# A nanobody against a bacterial isoprenyl transferase

The nanobody covered a surface of a bacterial isoprenyl transferase made up of a helix near the C-terminus, a loop running into a strand, and a stretch near the N-terminus. All structures and binding outcomes described here were computed, and none was measured.

Target sequence: MSKPILKHLGIIMDGNRRWAKKRGLPTLYGHKKGYDKVLKVGDWCLDRGIEVLTVWAFSTENWNRSKKEVGYLMNLLKKGLRNEIKSFHKKNVKVQILGRLSQLPQDLQKACQEVMELTKNNTRAILNIAINYGGQAEIIDAVNNIIKDKVKKVTPTVFQKYLYDPKMPLPDLIIRTSNEYRTSGFLLWEAPYSELYFCNNPWPAFSEKDLDTALADYQKRQRRFGGN

Starting nanobody: QVQLAESGGGLVQAGGSLRLSCAASGRTDSLTRMGWFRQAPGKERDFVAGINLRNGYTYYADSVKGRFTITRDNYKNTLYLQMDSLKPEDTAVYYCKGGEKIPFSIITTDVWGQGTLVTVSS

Folding the sequences together gives this model.
Amino acid sequence: MSKPILKHLGIIMDGNRRWAKKRGLPTLYGHKKGYDKVLKVGDWCLDRGIEVLTVWAFSTENWNRSKKEVGYLMNLLKKGLRNEIKSFHKKNVKVQILGRLSQLPQDLQKACQEVMELTKNNTRAILNIAINYGGQAEIIDAVNNIIKDKVKKVTPTVFQKYLYDPKMPLPDLIIRTSNEYRTSGFLLWEAPYSELYFCNNPWPAFSEKDLDTALADYQKRQRRFGGN
Amino acid sequence: QVQLAESGGGLVQAGGSLRLSCAASGRTDSLTRMGWFRQAPGKERDFVAGINLRNGYTYYADSVKGRFTITRDNYKNTLYLQMDSLKPEDTAVYYCKGGEKIPFSIITTDVWGQGTLVTVSS
């Protein structure tokens, strides 16, 4: 059997601002470092045969940050999608963008469309990037589309068809960095039974060792359940 | 509340095979994992094999790898343990265990079956 330790890893990338602040660096530099980390973690996941990686890059609640910070984040996402995500295409990785994409700046919407089209036929692994994503928003969007389609009875199977990615394997493990012990609605429908791992390090400091520690802990849980 | 009922234990000669069953009933949608543990006389319960019910991945103790196979029947909510190439040291009471996960938490609580005796004669 050549299955990896798990199929679908989710990561809530937290702590960019705190990482920069503790070092006397601009907050925006923390965001830059956090985005660079995604490429490294993507490679570490590919090396371990993980089939799906989902990262939360911008939440529906992040609009409440200053206009300067939001603008910087939008530009950083656009540049990342156009310049750095192409390396995943060369590695046969399919990139999907999840969230309320129509609310994004037009140039970022175009960048999202370009990377998804470029990588649509790739088969090695899937990178999901959640942009303007919220778990409650995903559920509400599904409900509104169900109403628009005039569906008369909703079962869990029917409801799943209206999620942003109806075919998404359920997340096996969700990691949140920077000592925040909650999921904040990340993959709210998909992940109620996912294992949770809370890492002390902020996202820019998240290491390959941190990843392996989380995966080892996940594996122990599969053998021990609650007790031993 | 989930309930587990094992069956299939018995007496078998060394080198033989046996198939254990564990039927799950009740509120089963909170079960995320199921598995088999065994307890030999005078020893603690040891992990034998497990399955993650959400992704289908299986896990085995080193002492049983290649000899035991865990499978499930989703429609019957039944877990199976196929035990091949049995050895006298496999003699134990075998327990089915279920892990019930509290949603959006790290908390898993255990539910156990009553156990079924497997005796492997030399």
């Amino acid at each position: 059997m050549s299955k990896p330790i798990l199929k679908h890893l989710g990561i809530i990338m937290d702590g960019n601002r705190r990482w920069a602040k503790k070092r006397g660096l601009p907050t925006l530099y923390g965001h830059k470092k956090g985005y660079d980390k995604v490429l490294k973690v993507g490679d570490w996941c590919l090396d371990r045969g993980i089939e799906v990686l989902t990262v939360w890059a911008f939440s529906t609640e992040n609009w409440n940050r200053s206009k300067k910070e939001v603008g910087y984040l939008m530009n950083l996402l656009k540049k990342g999608l156009r310049n750095e995500i192409k390396s995943f295409h060369k590695k046969n990785v399919k990139v999907q963008i999840l969230g309320r994409l129509s609310q994004l700046p037009q140039d970022l919407q175009k960048a999202c469309q370009e990377v998804m089209e470029l990588t649509k036929n790739n088969t090695r692994a899937i990178l999901n990037i959640a942009i303007n994503y919220g778990g409650q928003a995903e559920i509400i969007d599904a409900v509104n589309n169900i109403i628009k389609d005039k569906v008369k009875k909703v079962t869990p199977t029917v409801f799943q068809k209206y999620l942003y990615d109806p075919k998404m394997p359920l997340p096996d493990l969700i990691i949140r960095t920077s000592n925040e012990y909650r999921t904040s609605g990340f993959l709210l429908w998909e992940a109620p039974y996912s294992e949770l791992y809370f890492c002390n390090n902020p996202w820019p400091a998240f290491s390959e060792k941190d990843l392996d520690t989380a995966l080892a802990d996940y594996q122990k849980r599969q053998r021990r359940f609650g007790g031993n | 509340q989930v309930q587990l009922a094992e069956s299939g234990g018995g007496l078998v000669q060394a080198g033989g095979s046996l198939r254990l069953s564990c039927a799950a009933s009740g509120r089963t949608d909170s079960l995320t994992r199921m598995g088999w543990f065994r307890q030999a006389p005078g020893k603690e319960r040891d992990f034998v094999a497990g399955i993650n019910l959400r992704n289908g991945y299986t896990y085995y103790a080193d002492s049983v790898k290649g000899r035991f196979t865990i499978t499930r029947d989703n429609y019957k909510n039944t877990l199976y343990l196929q035990m091949d190439s049995l050895k006298p040291e496999d003699t134990a009471v075998y327990y089915c265990k279920g892990g019930e996960k509290i949603p959006f938490s790290i908390i898993t609580t255990d539910v156990w079956g009553q156990g079924t005796l497997v005796t492997v004669s030399s």

Numbering is sequential along each chain and follows no antibody scheme. At the start, the binder's CDR3 lay along target P192 to L196 and reached F225 in the helix. CDR1 met target Y193, E195 and the same helix, while CDR2 covered target K3 to K7 and D172. Each variant was made from the best design so far, called the template, and compared with it. All mutations are in the binder.

## The helix around target F225 and the neighbouring loop

The first variant combined R33L and G99R, and it ranked better. R33 had formed a salt bridge with target E195 and a hydrogen bond to the R221 backbone. Leucine gave these up but stayed against target Q222 and F225. Where glycine had only grazed F225, R99 lay against it and bonded to its backbone, although binder K97 lost its bond to the target R224 backbone. Closer engagement of F225 may have outweighed the losses. Both mutations entered the template.

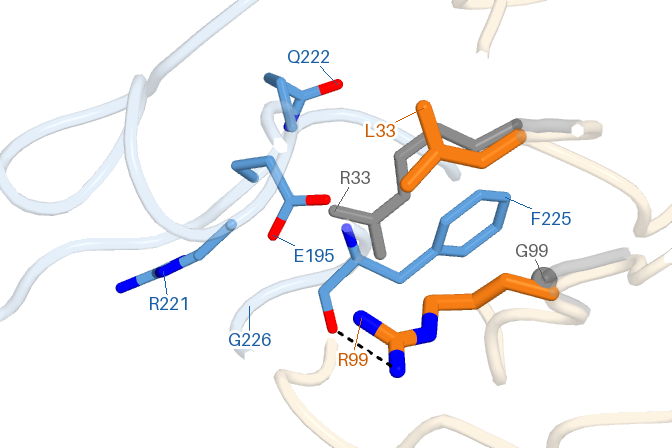
R33L and G99R near target E195, R221, Q222 and F225, with old side chains in gray, new ones in orange and target residues in blue. Each close-up shows one of several predicted models, with close polar atoms joined by dashes; the text goes by what most predictions agree on, which may be fewer bonds.

D29E, F104Y and I106A together gave a predicted loss. Tyrosine kept the contacts of F104 with target L188, A191 and P192 and added a hydrogen bond to the L188 backbone, while position 29 stayed peripheral. Alanine no longer reached target L196, a plausible cost that was not tested alone.

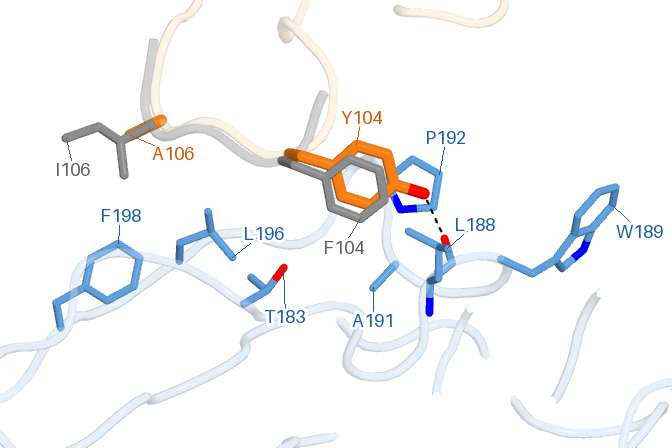
F104Y and I106A beside target L188, A191, P192 and L196.

With Y59L and K97N, the design ranked far lower. In the template, Y59 rested on target Q222 and R223, and K97 on F225. Shorter side chains may have fallen short of the helix, but the variant could not be placed reliably, so its contacts were unknown.

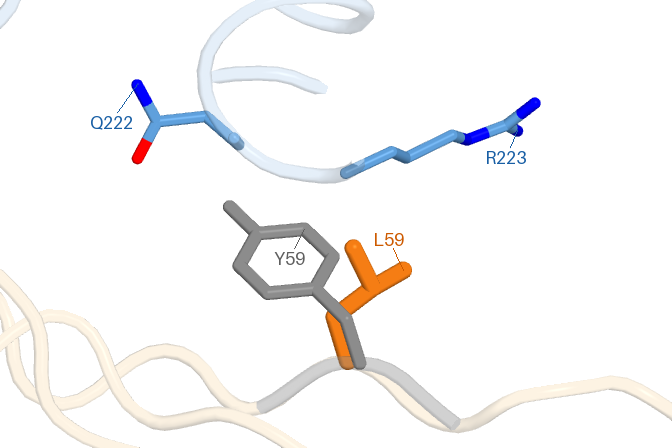
Y59L beside target Q222 and R223.

G35L, R99D and P103R were predicted to be very harmful as a set. No dependable binding geometry emerged. The mutations added bulk at a glycine close to target F225, reversed the charge of the arginine bonded to that residue's backbone, and removed a proline seated on target P192 and Y193. Any of these could have been responsible.

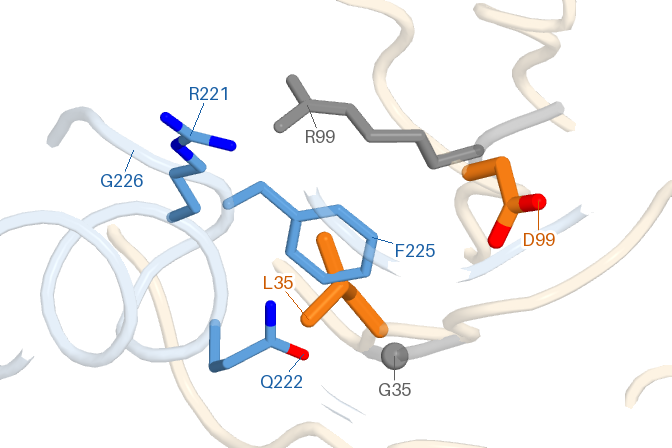
R99D and G35L laid onto the earlier design's pose, with target R221, Q222, F225 and G226.

## CDR3 along target L188 to F198

Pairing G35W with P103V brought a large predicted loss, and the nanobody's placement was uncertain. Tryptophan may have been too big for the space beside target F225. Valine also lacks the ring with which proline could have held CDR3 in shape over target P192 and Y193.

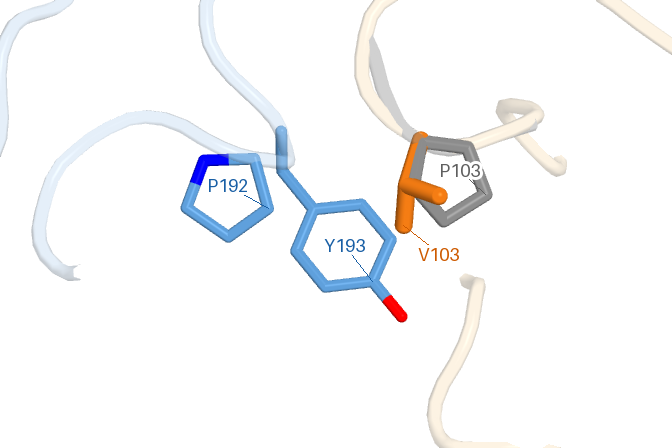
P103V next to target P192 and Y193.

The variant carrying K97F and P103V also ranked far worse. It altered residues that had touched target F225 and the P192–Y193 pair, and it yielded no trustworthy complex. The recurrence of P103V cast suspicion on losing the proline, though that mutation was never isolated.

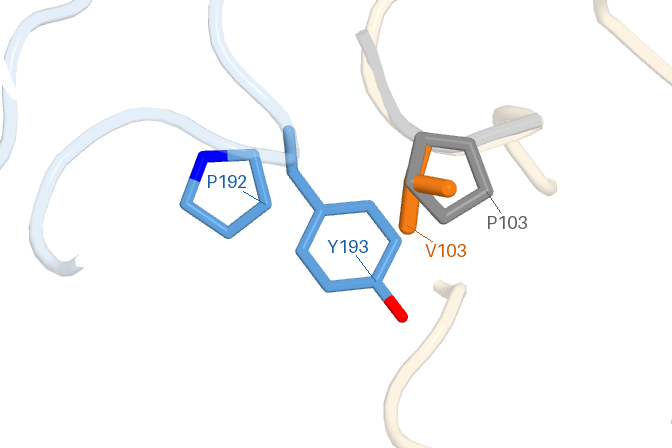
Target P192 and Y193 with the binder's P103V mutation.

D29E with I106F was predicted to be harmless but no improvement, so the template stayed. Phenylalanine extended the contact at target L196 to F198 and R221, while position 29 still only brushed Y193. There seemed to be room for a ring at 106, with no evident reward for it.

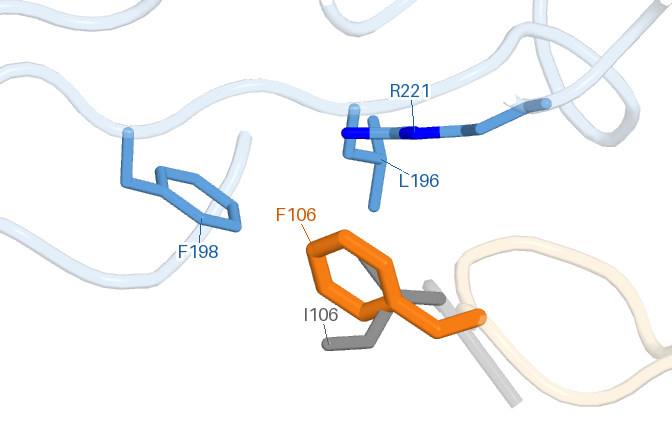
I106F among target L196, F198 and R221.

Changing a run of CDR3 through P103A, F104G and S105T was expected to hurt greatly. P103 and F104 had covered target L188, A191, P192 and Y193, whereas S105 had made only glancing contact. The variant had no reliable pose to inspect, but alanine and glycine would offer less nonpolar surface and probably loosen the loop.

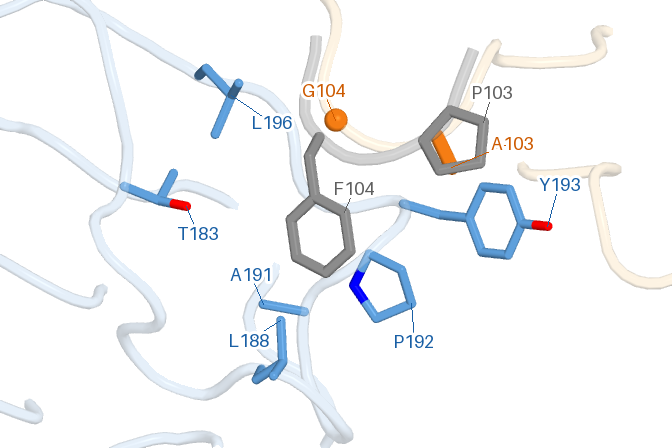
F104G and P103A with target L188, A191, P192 and Y193.

N55Y plus F104L ranked far lower, again without a credible arrangement of the two proteins. N55 had hydrogen-bonded to target D172 and Y218 and, through a backbone bond, to K7. A bulky tyrosine may not have suited that polar site, and leucine may have covered target L188 and A191 less well than phenylalanine.

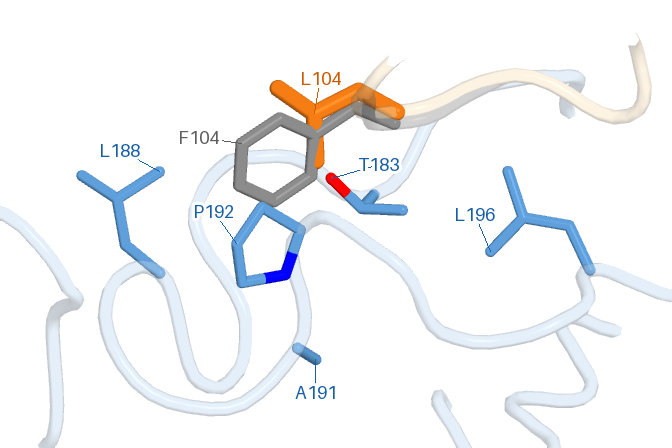
F104L facing target L188, A191 and P192.

The combination of Y59L, K97R and F104L ranked worse. L59 lost the contact with target Q222 and R223. L104 kept its contact and backbone-to-backbone hydrogen bond with target P192 but let go of L188 and A191. R97 stayed on target F225 and gained a bond to its backbone, apparently too little to compensate.

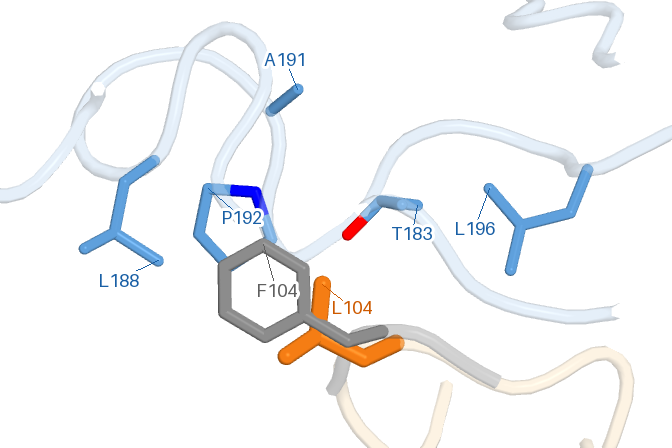
F104L in the site formed by target T183, L188, A191, P192 and L196.

## Around target F225 and Y193

A predicted loss followed from K97G and R99L. Glycine left only a trace of the lysine's contact with target F225. Leucine still leaned on F225, but its side chain could not donate the hydrogen bond that arginine had made to the backbone. Long side chains with donor groups appeared to suit this end of the helix.

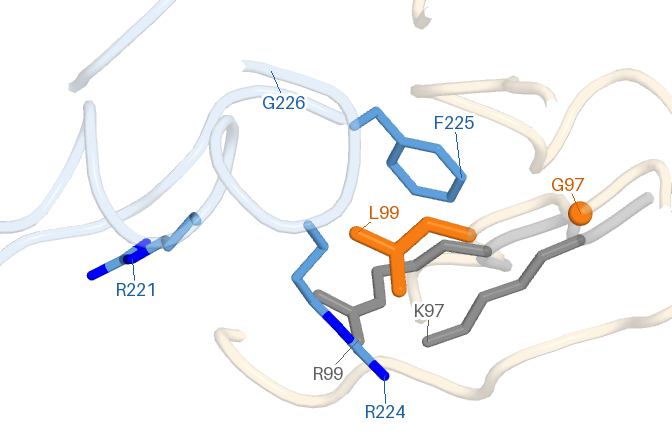
R99L and K97G near target R221, R224, F225 and G226.

R54K and I102V together ranked higher. Lysine lay against target Y193 as arginine had, and valine came just within reach of target P192, where isoleucine had made no consistent contact. These small differences did not explain the gain. Both mutations were carried into the template.

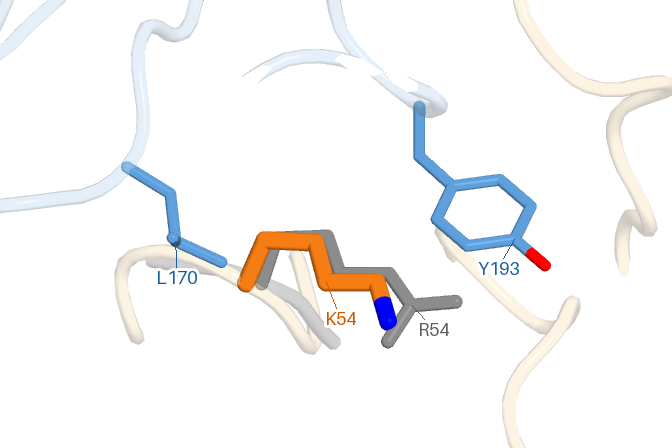
R54K beside target L170 and Y193.

L33Q, S105T and I106M left the ranking about level and were not kept. Glutamine retained the contacts with target Q222 and F225 and added a hydrogen bond to Q222. Methionine settled on target L196 and F198, whereas isoleucine in this template only skimmed L196. Position 105 stayed marginal, and binder K101 lost its packing against target E195, which may have offset the additions.

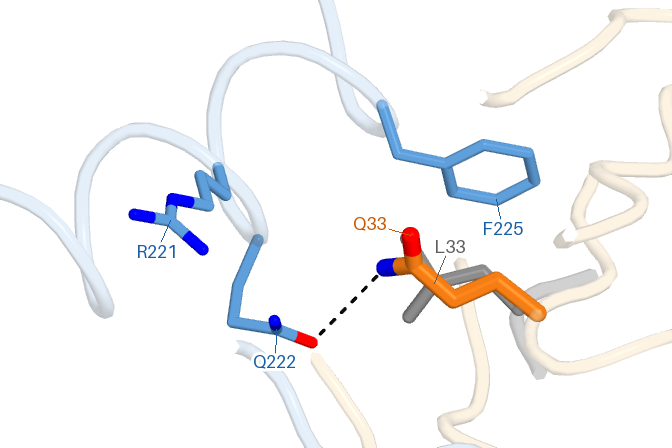
L33Q with target R221, Q222 and F225.

## The strand at target L196 and the adjacent helix

D29L, S105T and I106N produced a predicted gain. Positions 29 and 105 remained at the fringe, but N106 sat against target L196 and hydrogen-bonded to both its backbone and R221. Elsewhere, binder F37 and F47 gained contact with target G226, and binder K97 bonded to the F225 backbone. Binder L33 lost target Q222, and F47 lost target R224 and F225. The asparagine's bonds offered the likeliest explanation, though the mutations were not separated. All three joined the template.

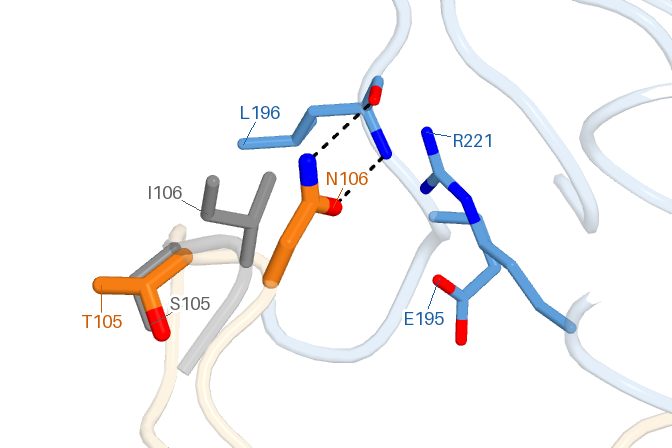
I106N and S105T near target E195, L196 and R221.

G35A with G98P ranked far worse. Both glycines had lain at the edge of target F225. Alanine made firmer contact with it, but proline made no steady contact, and binder F47 lost target G226. Crowding at 35 or a constrained backbone at 98 could have disturbed the fit around the helix end.

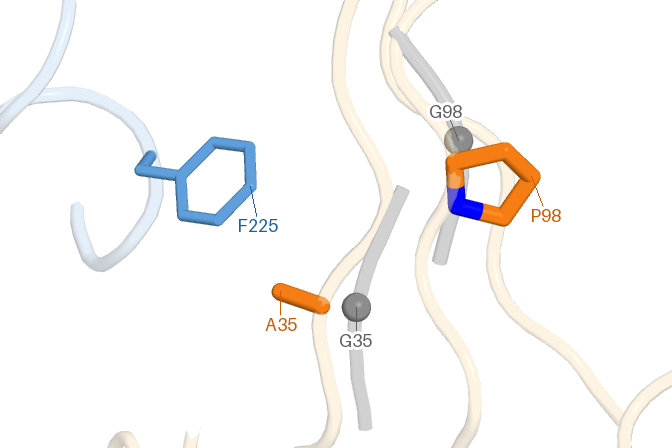
G35A and G98P around target F225.

The set L33F, T58V and F104S was predicted to be strongly harmful. F33 reached target Q222 as well as F225, V58 gained a backbone hydrogen bond with target K3, and binder F47 regained F225. Serine preserved the backbone bond to target P192 but lost the ring's packing against L188 and P192, suggesting that this bond alone was not enough at 104.

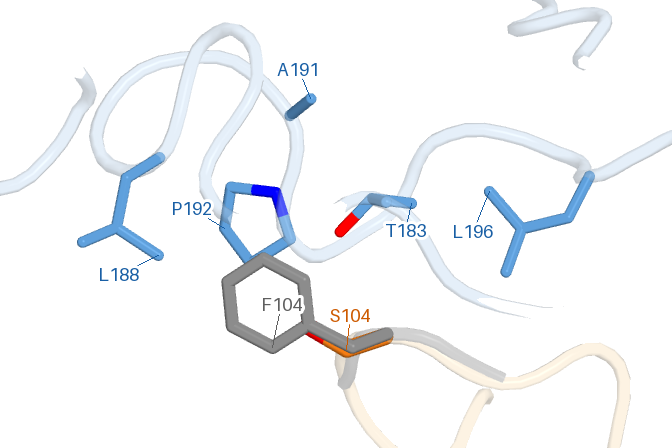
F104S opposite target L188, A191, P192 and L196.

K54R and N106M amounted to a large predicted loss. Arginine touched target L170 and Y193 just as lysine had, and binder N55 gained packing against target K7. Methionine met target F198 but gave up the asparagine's contact with L196 and its bonds to L196 and R221. This supported a role for those bonds, although the reversal at 54 may have contributed.

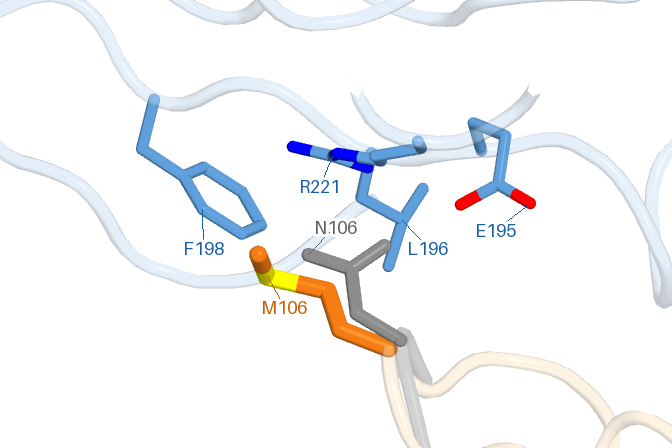
N106M with target E195, L196, F198 and R221.

## The interface as a whole

The best design carried D29L, R33L, R54K, G99R, I102V, S105T and I106N. It ranked far better than the starting nanobody, and its interface was predicted with moderate confidence.

Final nanobody: QVQLAESGGGLVQAGGSLRLSCAASGRTLSLTLMGWFRQAPGKERDFVAGINLKNGYTYYADSVKGRFTITRDNYKNTLYLQMDSLKPEDTAVYYCKGREKVPFTNITTDVWGQGTLVTVSS

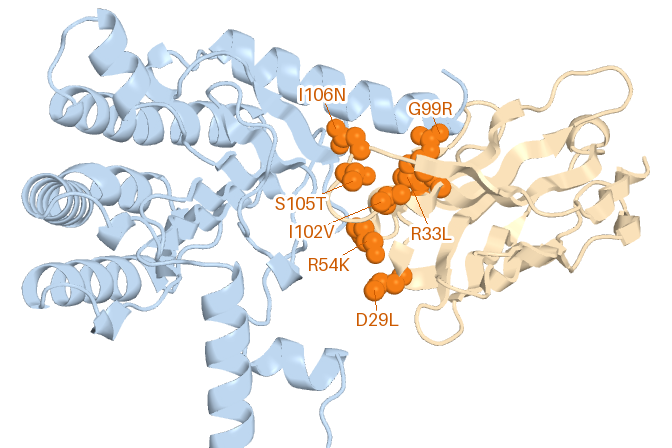
The whole final complex, with the target in pale blue, the binder in pale orange and side chains that differ from the start as orange spheres.

Because mutations always came in groups, the preferences at single positions are inferences. Around target F225, the predictions favor leucine at binder position 33 and long hydrogen-bond donors, K97 and R99, that reach the helix backbone. Over target L188, P192 and Y193, they favor proline at 103 and phenylalanine at 104. At 106 they favor a small amide that bonds to target L196 and R221, as larger nonpolar groups brought no gain. In CDR2, the favored design has K54 against target L170 and Y193, N55 bonded to target D172, and Y57 on the N-terminal stretch.

The predictions argue against replacing the binder's glycines at 35 and 98, shortening the side chains at 59, 97 or 99, putting a bulky ring at 55, or giving up P103 or F104.